# Reading a minibinder interface on thymidine kinase

The surface covered by this binder, on an arthropod thymidine kinase, has two main parts. One is a loop that exposes backbone groups beside a methionine and a phenylalanine. The other is a neighbouring patch of strands and loops, where nonpolar side chains lie next to acidic ones. The binder is a helical miniprotein of 80 residues.

Target sequence: MLDFANKIVCPSQTKGHIQIIFGPMFSGKTTELIRRLRKYQIANHKCLIIKYSHDTRYSEKEISTHDRQTLDAISVATLSHLKNQAENYSVIGIDEGQFFPDVVGFSEEMANIGKIVIVAALDGTYQRKGFSNTLQLVPLAESVIKLTSVCMLCFEDASYTKRIGNETELEVIGGTDKYMAVCRSCYESSSTEPVQVDKLSVSNNIGL

Starting binder sequence: QRTRAEKMLQKSRILLEFLEQHPSEGNRRRIERIRELIRRYDRSDAAGRQAIGREMLEVFRSAQEEHGSSPEYLRHTARH

The two are predicted to dock like this:
């Protein structure tokens, strides 16, 4: 009846991994994050979405039902504060990952203990400079995608965020400045005027 | 995989969420316009959907003009 020599760690544990969803403003990063979480819920995983709390004076470990129903949500400023609560979930979504200074360490730790971690984040600033914390996730992640938006000036696919106004800090949120999703051409252009569709065709007859 | 018209439909639904939480006369008109464009989108072929996508972009530019400096608008758009 003594089987003390058979302390074998079972290798059949579910392997964790990290997925990254990058994209500019209005590319649908949060929508894609939620879509993936709901697919895991249908596959009988317990899922959590973590949101960044912008007001640390009121940033307790808030738990709320997501408006899309049944998806547990918590708002925090620091991910490590959630380690105990995160143990109850097999899939963890992190929205706005660029705001969490501890996103790399938290994501790697959760993945190493068998959890699926999905991070939605901006990959870079309006200057097309990478956020150090989100870029450091790339070599640790099993999948990375970059979504595109629609260019607010010309209707083409947009990969970049353009700032309208004076130069300021690296923060995405500015008090007086405006930001728009743009394609490469419109990012480099000095014009903020929409591209006129009728400029493209009328005088350029197909050689009648 | 998603066309630019499909991306604009998605953006329009995201924008609608913001506008419904921030009532104003301008936003009421934007809400009405977006809802009309969504109804037309469902009944349209691919070429019509591209034209509707461009009309949706105009509503988006209007909202950007009014709300583009709002911290709440910026957080909403950056998240999505």
């Amino acid at each position: 009846m003594l089987d003390f020599a058979n302390k074998i760690v079972c290798p059949s544990q579910t392997k964790g991994h990290i997925q990254i969803i990058f994209g500019p403003m209005f590319s649908g990063k949060t929508t894609e994050l939620i879509r993936r979480l709901r697919k895991y819920q249908i596959a009988n995983h317990k899922c959590l979405i973590i949101k960044y709390s912008h007001d640390t004076r009121y940033s307790e470990k808030e738990i709320s039902t997501h408006d899309r129903q049944t998806l547990d949500a918590i708002s925090v400023a620091t991910l490590s504060h959630l380690k105990n609560q995160a143990e109850n979930y097999s899939v963890i979504g992190i929205d706005e990952g660029q705001f969490f200074p501890d996103v790399v360490g938290f994501s790697e730790e959760m993945a190493n203990i068998g959890k699926i971690v999905i991070v939605a984040a901006l990959d870079g600033t309006y200057q097309r400079k990478g956020f150090s914390n989100t870029l450091q996730l790339v070599p640790l992640a099993e999948s990375v995608i970059k979504l595109t938006s629609v260019c607010m000036l010309c209707f083409e696919d947009a990969s970049y965020t353009k700032r309208i106004g004076n130069e300021t800090e690296l923060e995405v949120i500015g008090g007086t400045d405006k930001y728009m999703a743009v394609c490469r051409s419109c990012y480099e252009s000095s014009s903020t005027e929409p591209v006129q569709v009728d400029k493209l065709s009328v005088s350029n007859n197909i050689g009648l | 995989q998603r066309t630019r018209a499909e991306k604009m439909l998605q953006k329009s639904r995201i924008l609608l969420e913001f506008l419904e939480q921030h009532p104003s006369e301008g936003n009421r008109r934007r809400i009405e316009r977006i809802r009309e464009l969504i109804r037309r989108y469902d009944r349209s072929d691919a070429a019509g959907r591209q034209a509707i996508g461009r009309e949706m972009l105009e509503v988006f530019r209007s909202a950007q003009e009014e709300h583009g400096s709002s911290p709440e608008y910026l957080r909403h758009t950056a998240r999505h």

All structures and binding effects described here come from computation, and none has been measured.

At the start, binder helix 1 runs past target F26 and T148 to D157. Helix 3 covers target M152 and F155, while helix 4 and the binder's C-terminus follow target F26 to T30. Each mutant is made from, and compared with, the best design so far, which we call the working design.

## The C-terminus and helix 3

Making R79T and H80N together in the binder is expected to leave affinity for the target about the same. Binder T79 keeps the backbone hydrogen bond to target T30 and the contact with E96, but no longer rests against D95. Binder N80 still bonds to the backbone of target G28 and K29, while giving up the S27 bond and the T30 packing. Binder Q10 also loses its packing against target T31. Much of the grip here uses main-chain atoms, which probably explains the tolerance for new side chains. Neither mutation is kept.

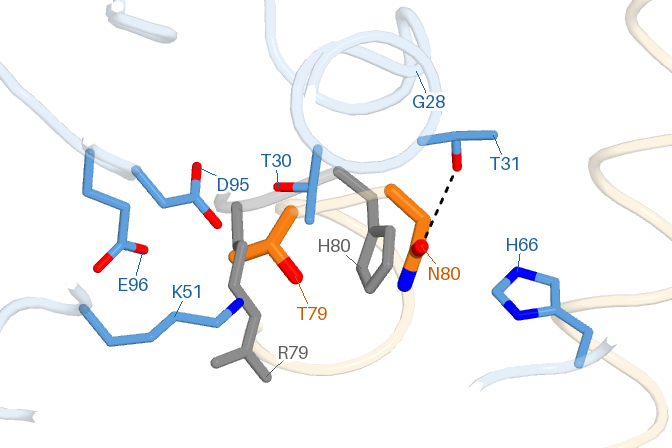
R79T and H80N near target G28, T30, D95 and E96, with old side chains in gray, new ones in orange and target residues in blue. Dashes in these pictures mark polar contacts in a single prediction; the text follows the consensus of the predictions, so the two can differ.

After R61P, the binder likely binds far more loosely. In helix 3, R61 hydrogen-bonds to the backbone of target M152 and L153 and lies against M152 and P194. The mutant cannot be placed reliably on the target. Proline cannot donate these bonds and tends to distort a helix, so either effect could be responsible. R61 stays.

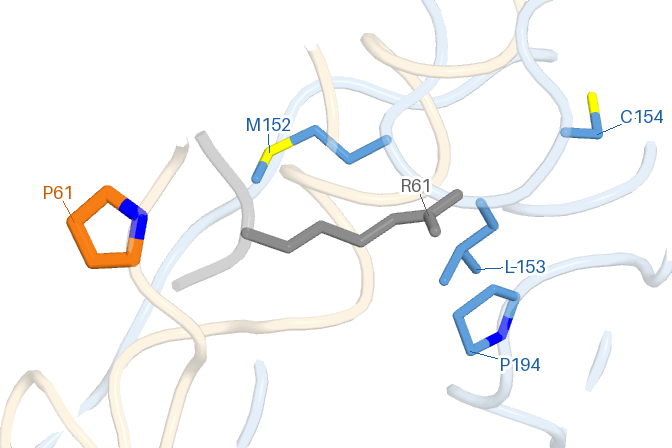
R61P laid onto the working design's pose, beside target M152, L153, C154 and P194.

The Q50L mutant is predicted to keep roughly the affinity of the working design. Glutamine and leucine both only graze target F155 from helix 3, so the added hydrophobic surface seems to have little to cover. Elsewhere, a salt bridge forms between binder R79 and target D95, while that between binder R4 and target D157 disappears. The mutation is not carried forward.

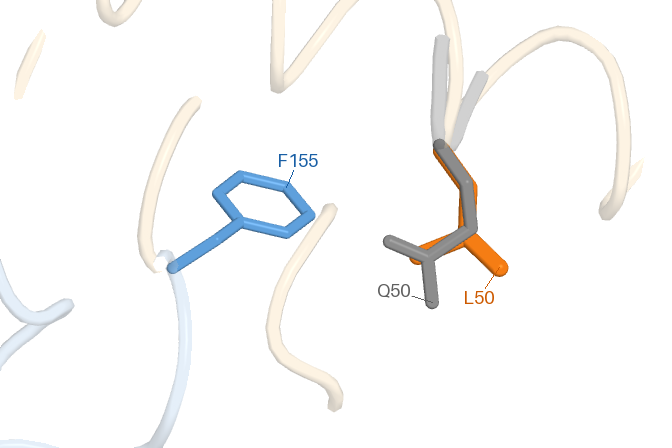
Q50L in the binder, shown with target F155.

## Helix 1 and the target strands

The modelled effect of K7H is a large drop in target engagement. Binder K7 hydrogen-bonds to target T148, lies against V150 and forms a salt bridge with D157. With histidine, no dependable bound arrangement emerges. Being shorter and mostly uncharged, histidine is probably a poor partner for the aspartate. The lysine is retained.

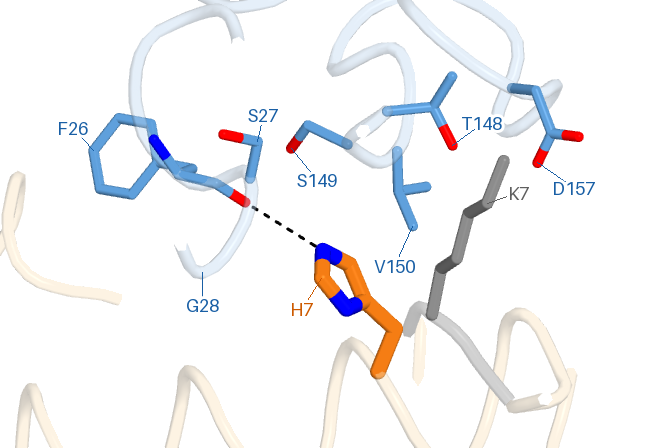
K7H among target residues including T148, S149, V150 and D157.

Setting K11E against the working design, predicted binding strongly favors the working design. Binder K11 rests on target F26 and hydrogen-bonds to S149 and the backbone of V150. The mutant's position on the target is uncertain. Glutamate would put a negative charge beside an aromatic ring and backbone carbonyls, where little is likely to repay the cost of shedding its water. This mutation is dropped.

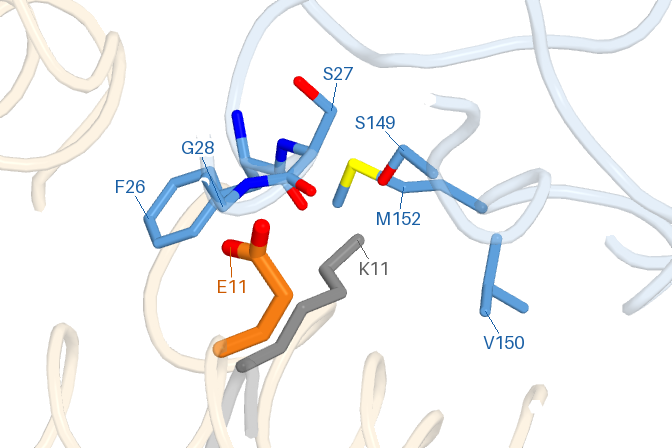
K11E overlaid on the working design's pose, near target F26, S149, V150 and M152.

## The approach to helix 4 and the patch around target M152

P71V in the binder is expected to lower affinity sharply. P71 has no steady contact with the target, and the mutant has no trustworthy docked structure, so contacts do not explain the result. One possibility is that proline, near the start of helix 4, helps set the direction of that helix. P71 remains.

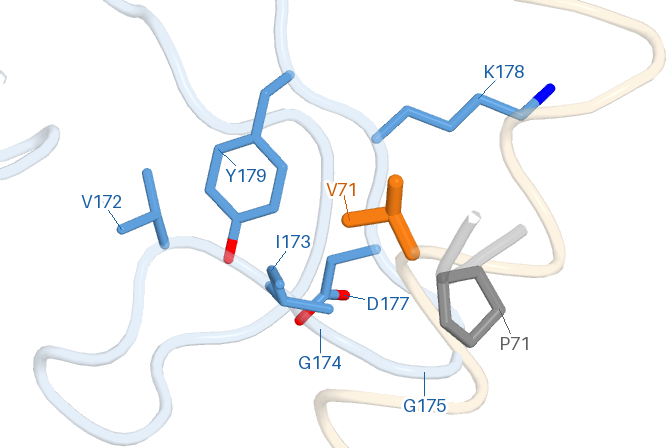
P71V placed on the working design's pose, with target V172 to G175 and D177 to Y179.

After M8H and R61W together, the binder likely binds much more weakly. Binder M8 ordinarily sits against target V150 and F155, while R61 bonds to the backbone of target M152 and L153. The prediction does not settle on a complex for this mutant. Histidine brings polarity to a nonpolar patch, and rigid tryptophan is unlikely to reproduce arginine's bonds, but their shares of the loss cannot be separated. Both are discarded.

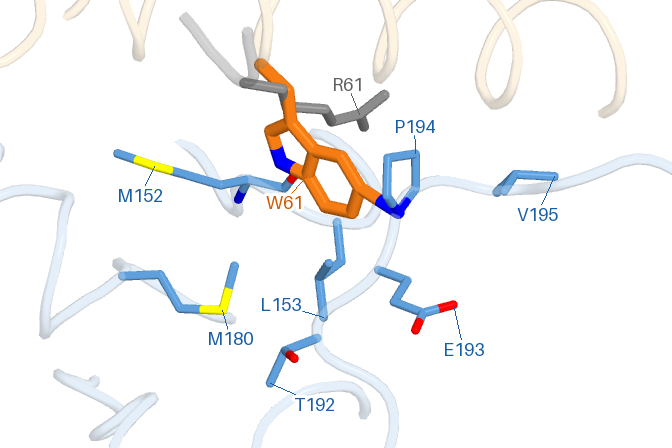
R61W with nearby target residues, including M152, L153, M180 and P194.

The S69A mutant is predicted to lose a great deal of affinity. In the loop before helix 4, binder S69 touches target T176 and hydrogen-bonds to its backbone. The alanine version cannot be positioned with confidence. Only a hydroxyl is removed, which suggests that this group helps to anchor or shape the loop. Serine stays.

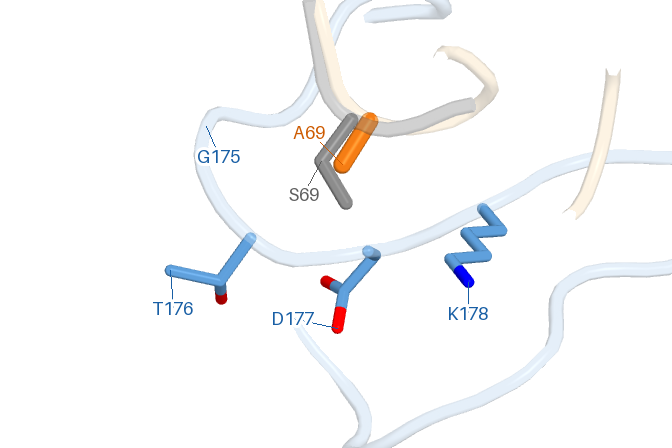
S69A superimposed on the working design's pose, beside target G175, T176, D177 and K178.

## Around the target loop from M25 to K29

For T77A, computed target engagement is greatly improved relative to the working design. Binder T77 lies against target F26 and shares a backbone-to-backbone hydrogen bond with it. A77 keeps both interactions and also meets target M25, although binder Q10 loses its packing against target T31. Alanine is smaller and favors a helix more than branched threonine does, so it may let helix 4 sit more snugly against the loop. T77A enters the working design.

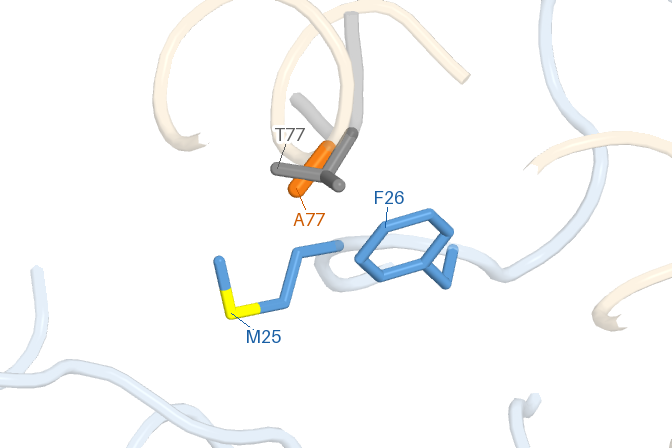
T77A next to target M25 and F26.

Comparing Q10H plus Q50I with the working design gives the working design a large advantage in predicted binding. Binder Q10 only brushes target S27, G28 and T31, whereas H10 packs against T31 and hydrogen-bonds to it. Binder position 50 stays at the fringe of target F155. These contacts do not account for the loss, and neither mutation is tested alone. Notice that a design can gain a hydrogen bond and still fare worse. The pair is set aside.

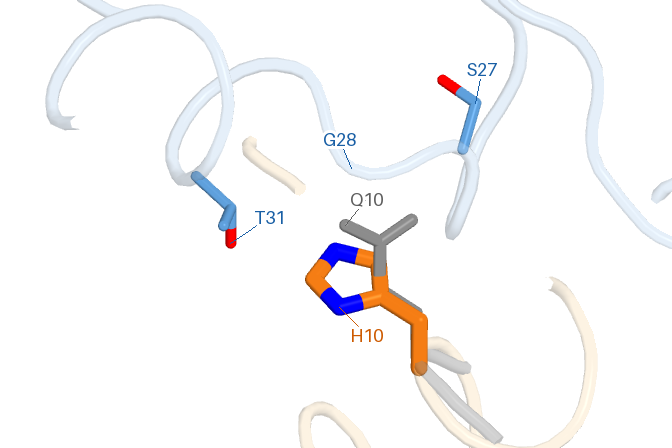
Q10H beside target S27, G28 and T31.

Introducing A78F and H80N into the binder is expected to raise affinity for the target. Binder A78 offers only a backbone hydrogen bond to target K29. F78 keeps that bond and adds a ring that nestles among target M25, L122, T161 and Y179. Binder N80 preserves the backbone bonds to target S27, G28 and K29 but lacks the histidine's packing against T30, and binder Q64 loses its bond to the backbone of target Y179.

Filling a largely nonpolar pocket is a plausible source of the gain, especially as H80N was earlier part of a neutral pair. Still, no mutant isolates A78F. Both mutations join T77A in the working design.

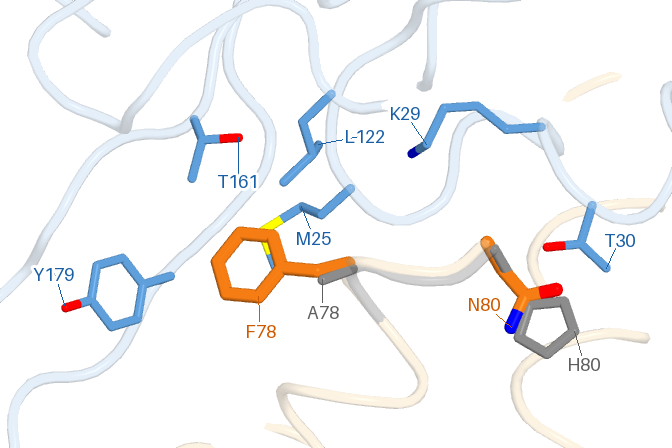
A78F and H80N with target M25, K29, T30, L122, T161 and Y179.

## Helices 3 and 1 over the nonpolar patch

After Q64V, the binder likely holds the target far less tightly. In the current working design, Q64 reaches from helix 3 to target M152 and M180. No reliable placement is found with valine. Its short, branched side chain may fail to span that distance, and it is also less suited to a helix. Q64 is kept.

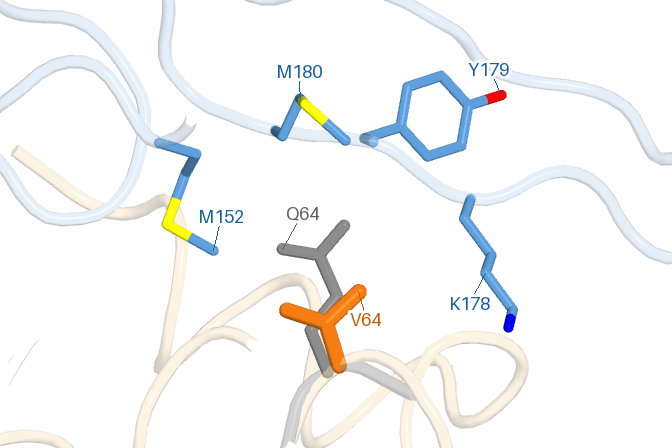
Q64V laid onto the working design's pose, near target M152, K178, Y179 and M180.

The mutant carrying Q50N and G53V is predicted to suffer a large loss of affinity. Both original residues make only glancing contact with target F155, and the mutant's binding mode is unresolved, so the contacts tell us little. Valine might crowd a space that glycine leaves open, or asparagine might weaken helix 3. Neither mutation is adopted.

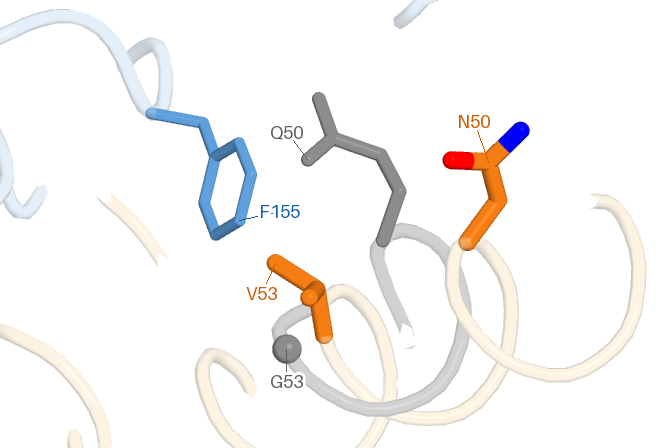
Q50N and G53V overlaid on the working design's pose, with target F155.

With K11M, modelled target engagement improves on the working design. Methionine gives up the lysine's hydrogen bonds to target S149 and V150, packs against those residues instead, and stays in contact with F26. Elsewhere, binder R2 gains bonds to the backbone of target S27 and T148, and binder Q64 regains its bond to target Y179. Binder Q64, R75 and R79 lose their packing against target M180, H54 and D95, respectively.

Recall that glutamate fared badly here. Both replacements remove the lysine's amino group, so its loss alone is an unlikely explanation for that result. The site appears to welcome a long, uncharged chain, tolerate lysine and reject a negative charge. K11M is carried forward.

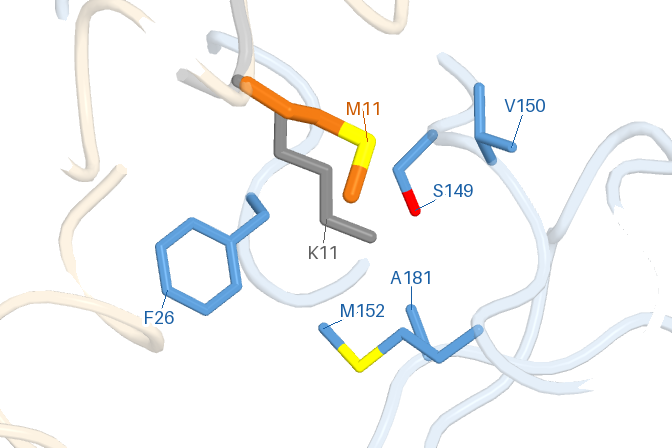
K11M among target F26, S149, V150, M152 and A181.

## The side chains facing target M25 and F26

Between the A77R mutant and the working design, predicted binding favors the working design by a wide margin. Binder A77 fits against target M25 and F26, close enough for its backbone to bond with that of F26. The arginine mutant yields no convincing complex. Alanine, threonine and arginine fare progressively worse as size increases, which suggests that room is scarce here. A77 stays.

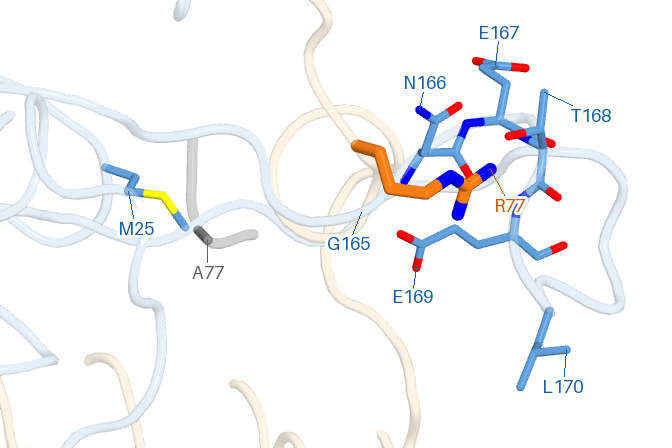
A77R placed on the working design's pose, with target M25 and G165 to L170.

F60W in the binder is expected to leave affinity essentially intact. Binder F60 contacts target F26 and M152, and tryptophan keeps both while extending to A181. Binder K7 and Q10 pick up some packing, but binder M11 loses its contacts with target S149 and V150. The gains and losses may simply cancel. The working design retains F60.

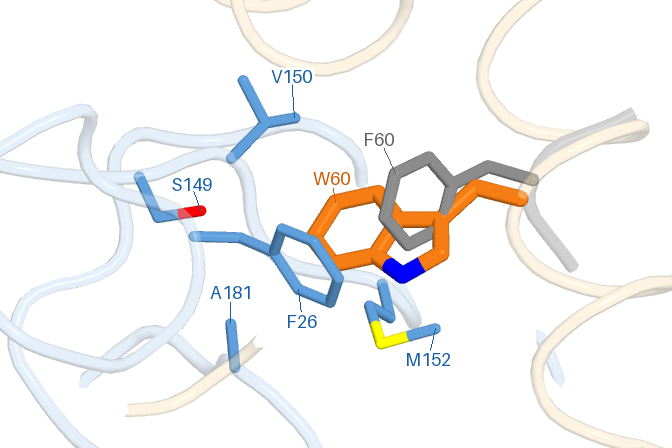
F60W beside target F26, S149, V150, M152 and A181.

After Y73R and F78V together, the binder likely binds far more loosely. Binder Y73 leans on target F26, and binder F78 occupies the pocket formed by target M25, L122, T161 and Y179. Where the mutant would sit is unclear. Each mutation removes an aromatic ring from a nonpolar contact, so either or both could cause the loss. Neither is kept.

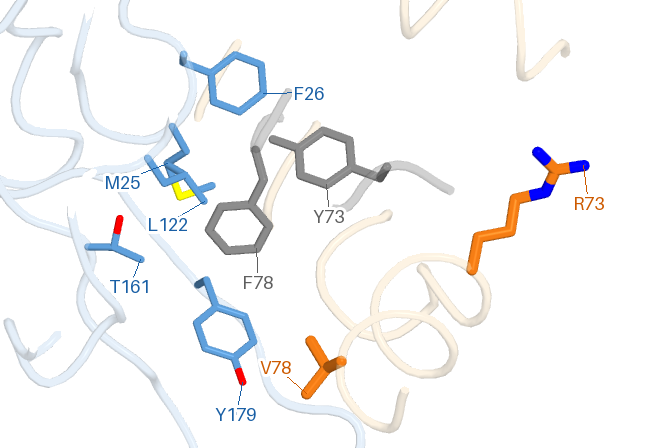
Y73R and F78V superimposed on the working design's pose, with target M25, F26, L122, T161 and Y179.

## The interface as a whole

The best design overall carries K11M, T77A, A78F and H80N. It is predicted to bind far better than the starting design, and its interface is modelled with confidence.

Final binder sequence: QRTRAEKMLQMSRILLEFLEQHPSEGNRRRIERIRELIRRYDRSDAAGRQAIGREMLEVFRSAQEEHGSSPEYLRHAFRN

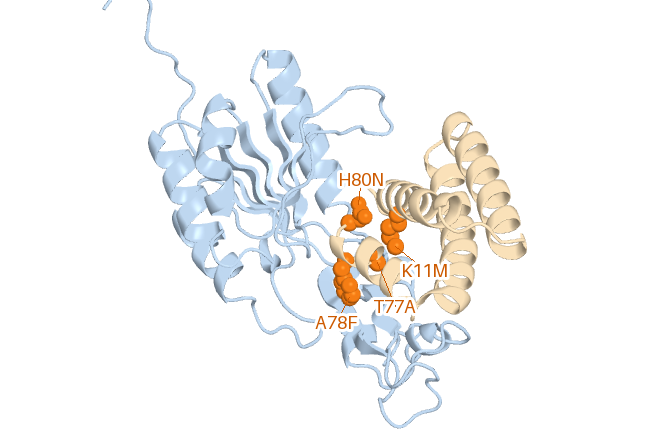
The whole final complex, with the target in pale blue, the binder in pale orange and the side chains that differ from the start as orange spheres.

What does this target want from a binder? Around target M25 and F26, the predictions favor nonpolar side chains of well-matched size: a small alanine at binder position 77, a flexible methionine at 11, and an aromatic ring at 60, where phenylalanine and tryptophan do about equally well. They also favor rings at binder positions 73 and 78, though that evidence comes only from paired mutations. Binder positions 79 and 80 hold the target largely through backbone bonds and appear more tolerant of substitution.

Across the neighbouring patch, binder M8 and L57 cover target V150, M152 and F155 in the model, while binder R4 and K7 pair with the acidic edge at target E156 and D157. The predictions favor keeping lysine at binder position 7, arginine at 61 to bond with the target backbone, and the long glutamine at 64, along with S69 and P71 on the way into helix 4. They argue against a negative charge at binder position 11, bulk at 77, and proline at 61 or valine at 64 within helix 3.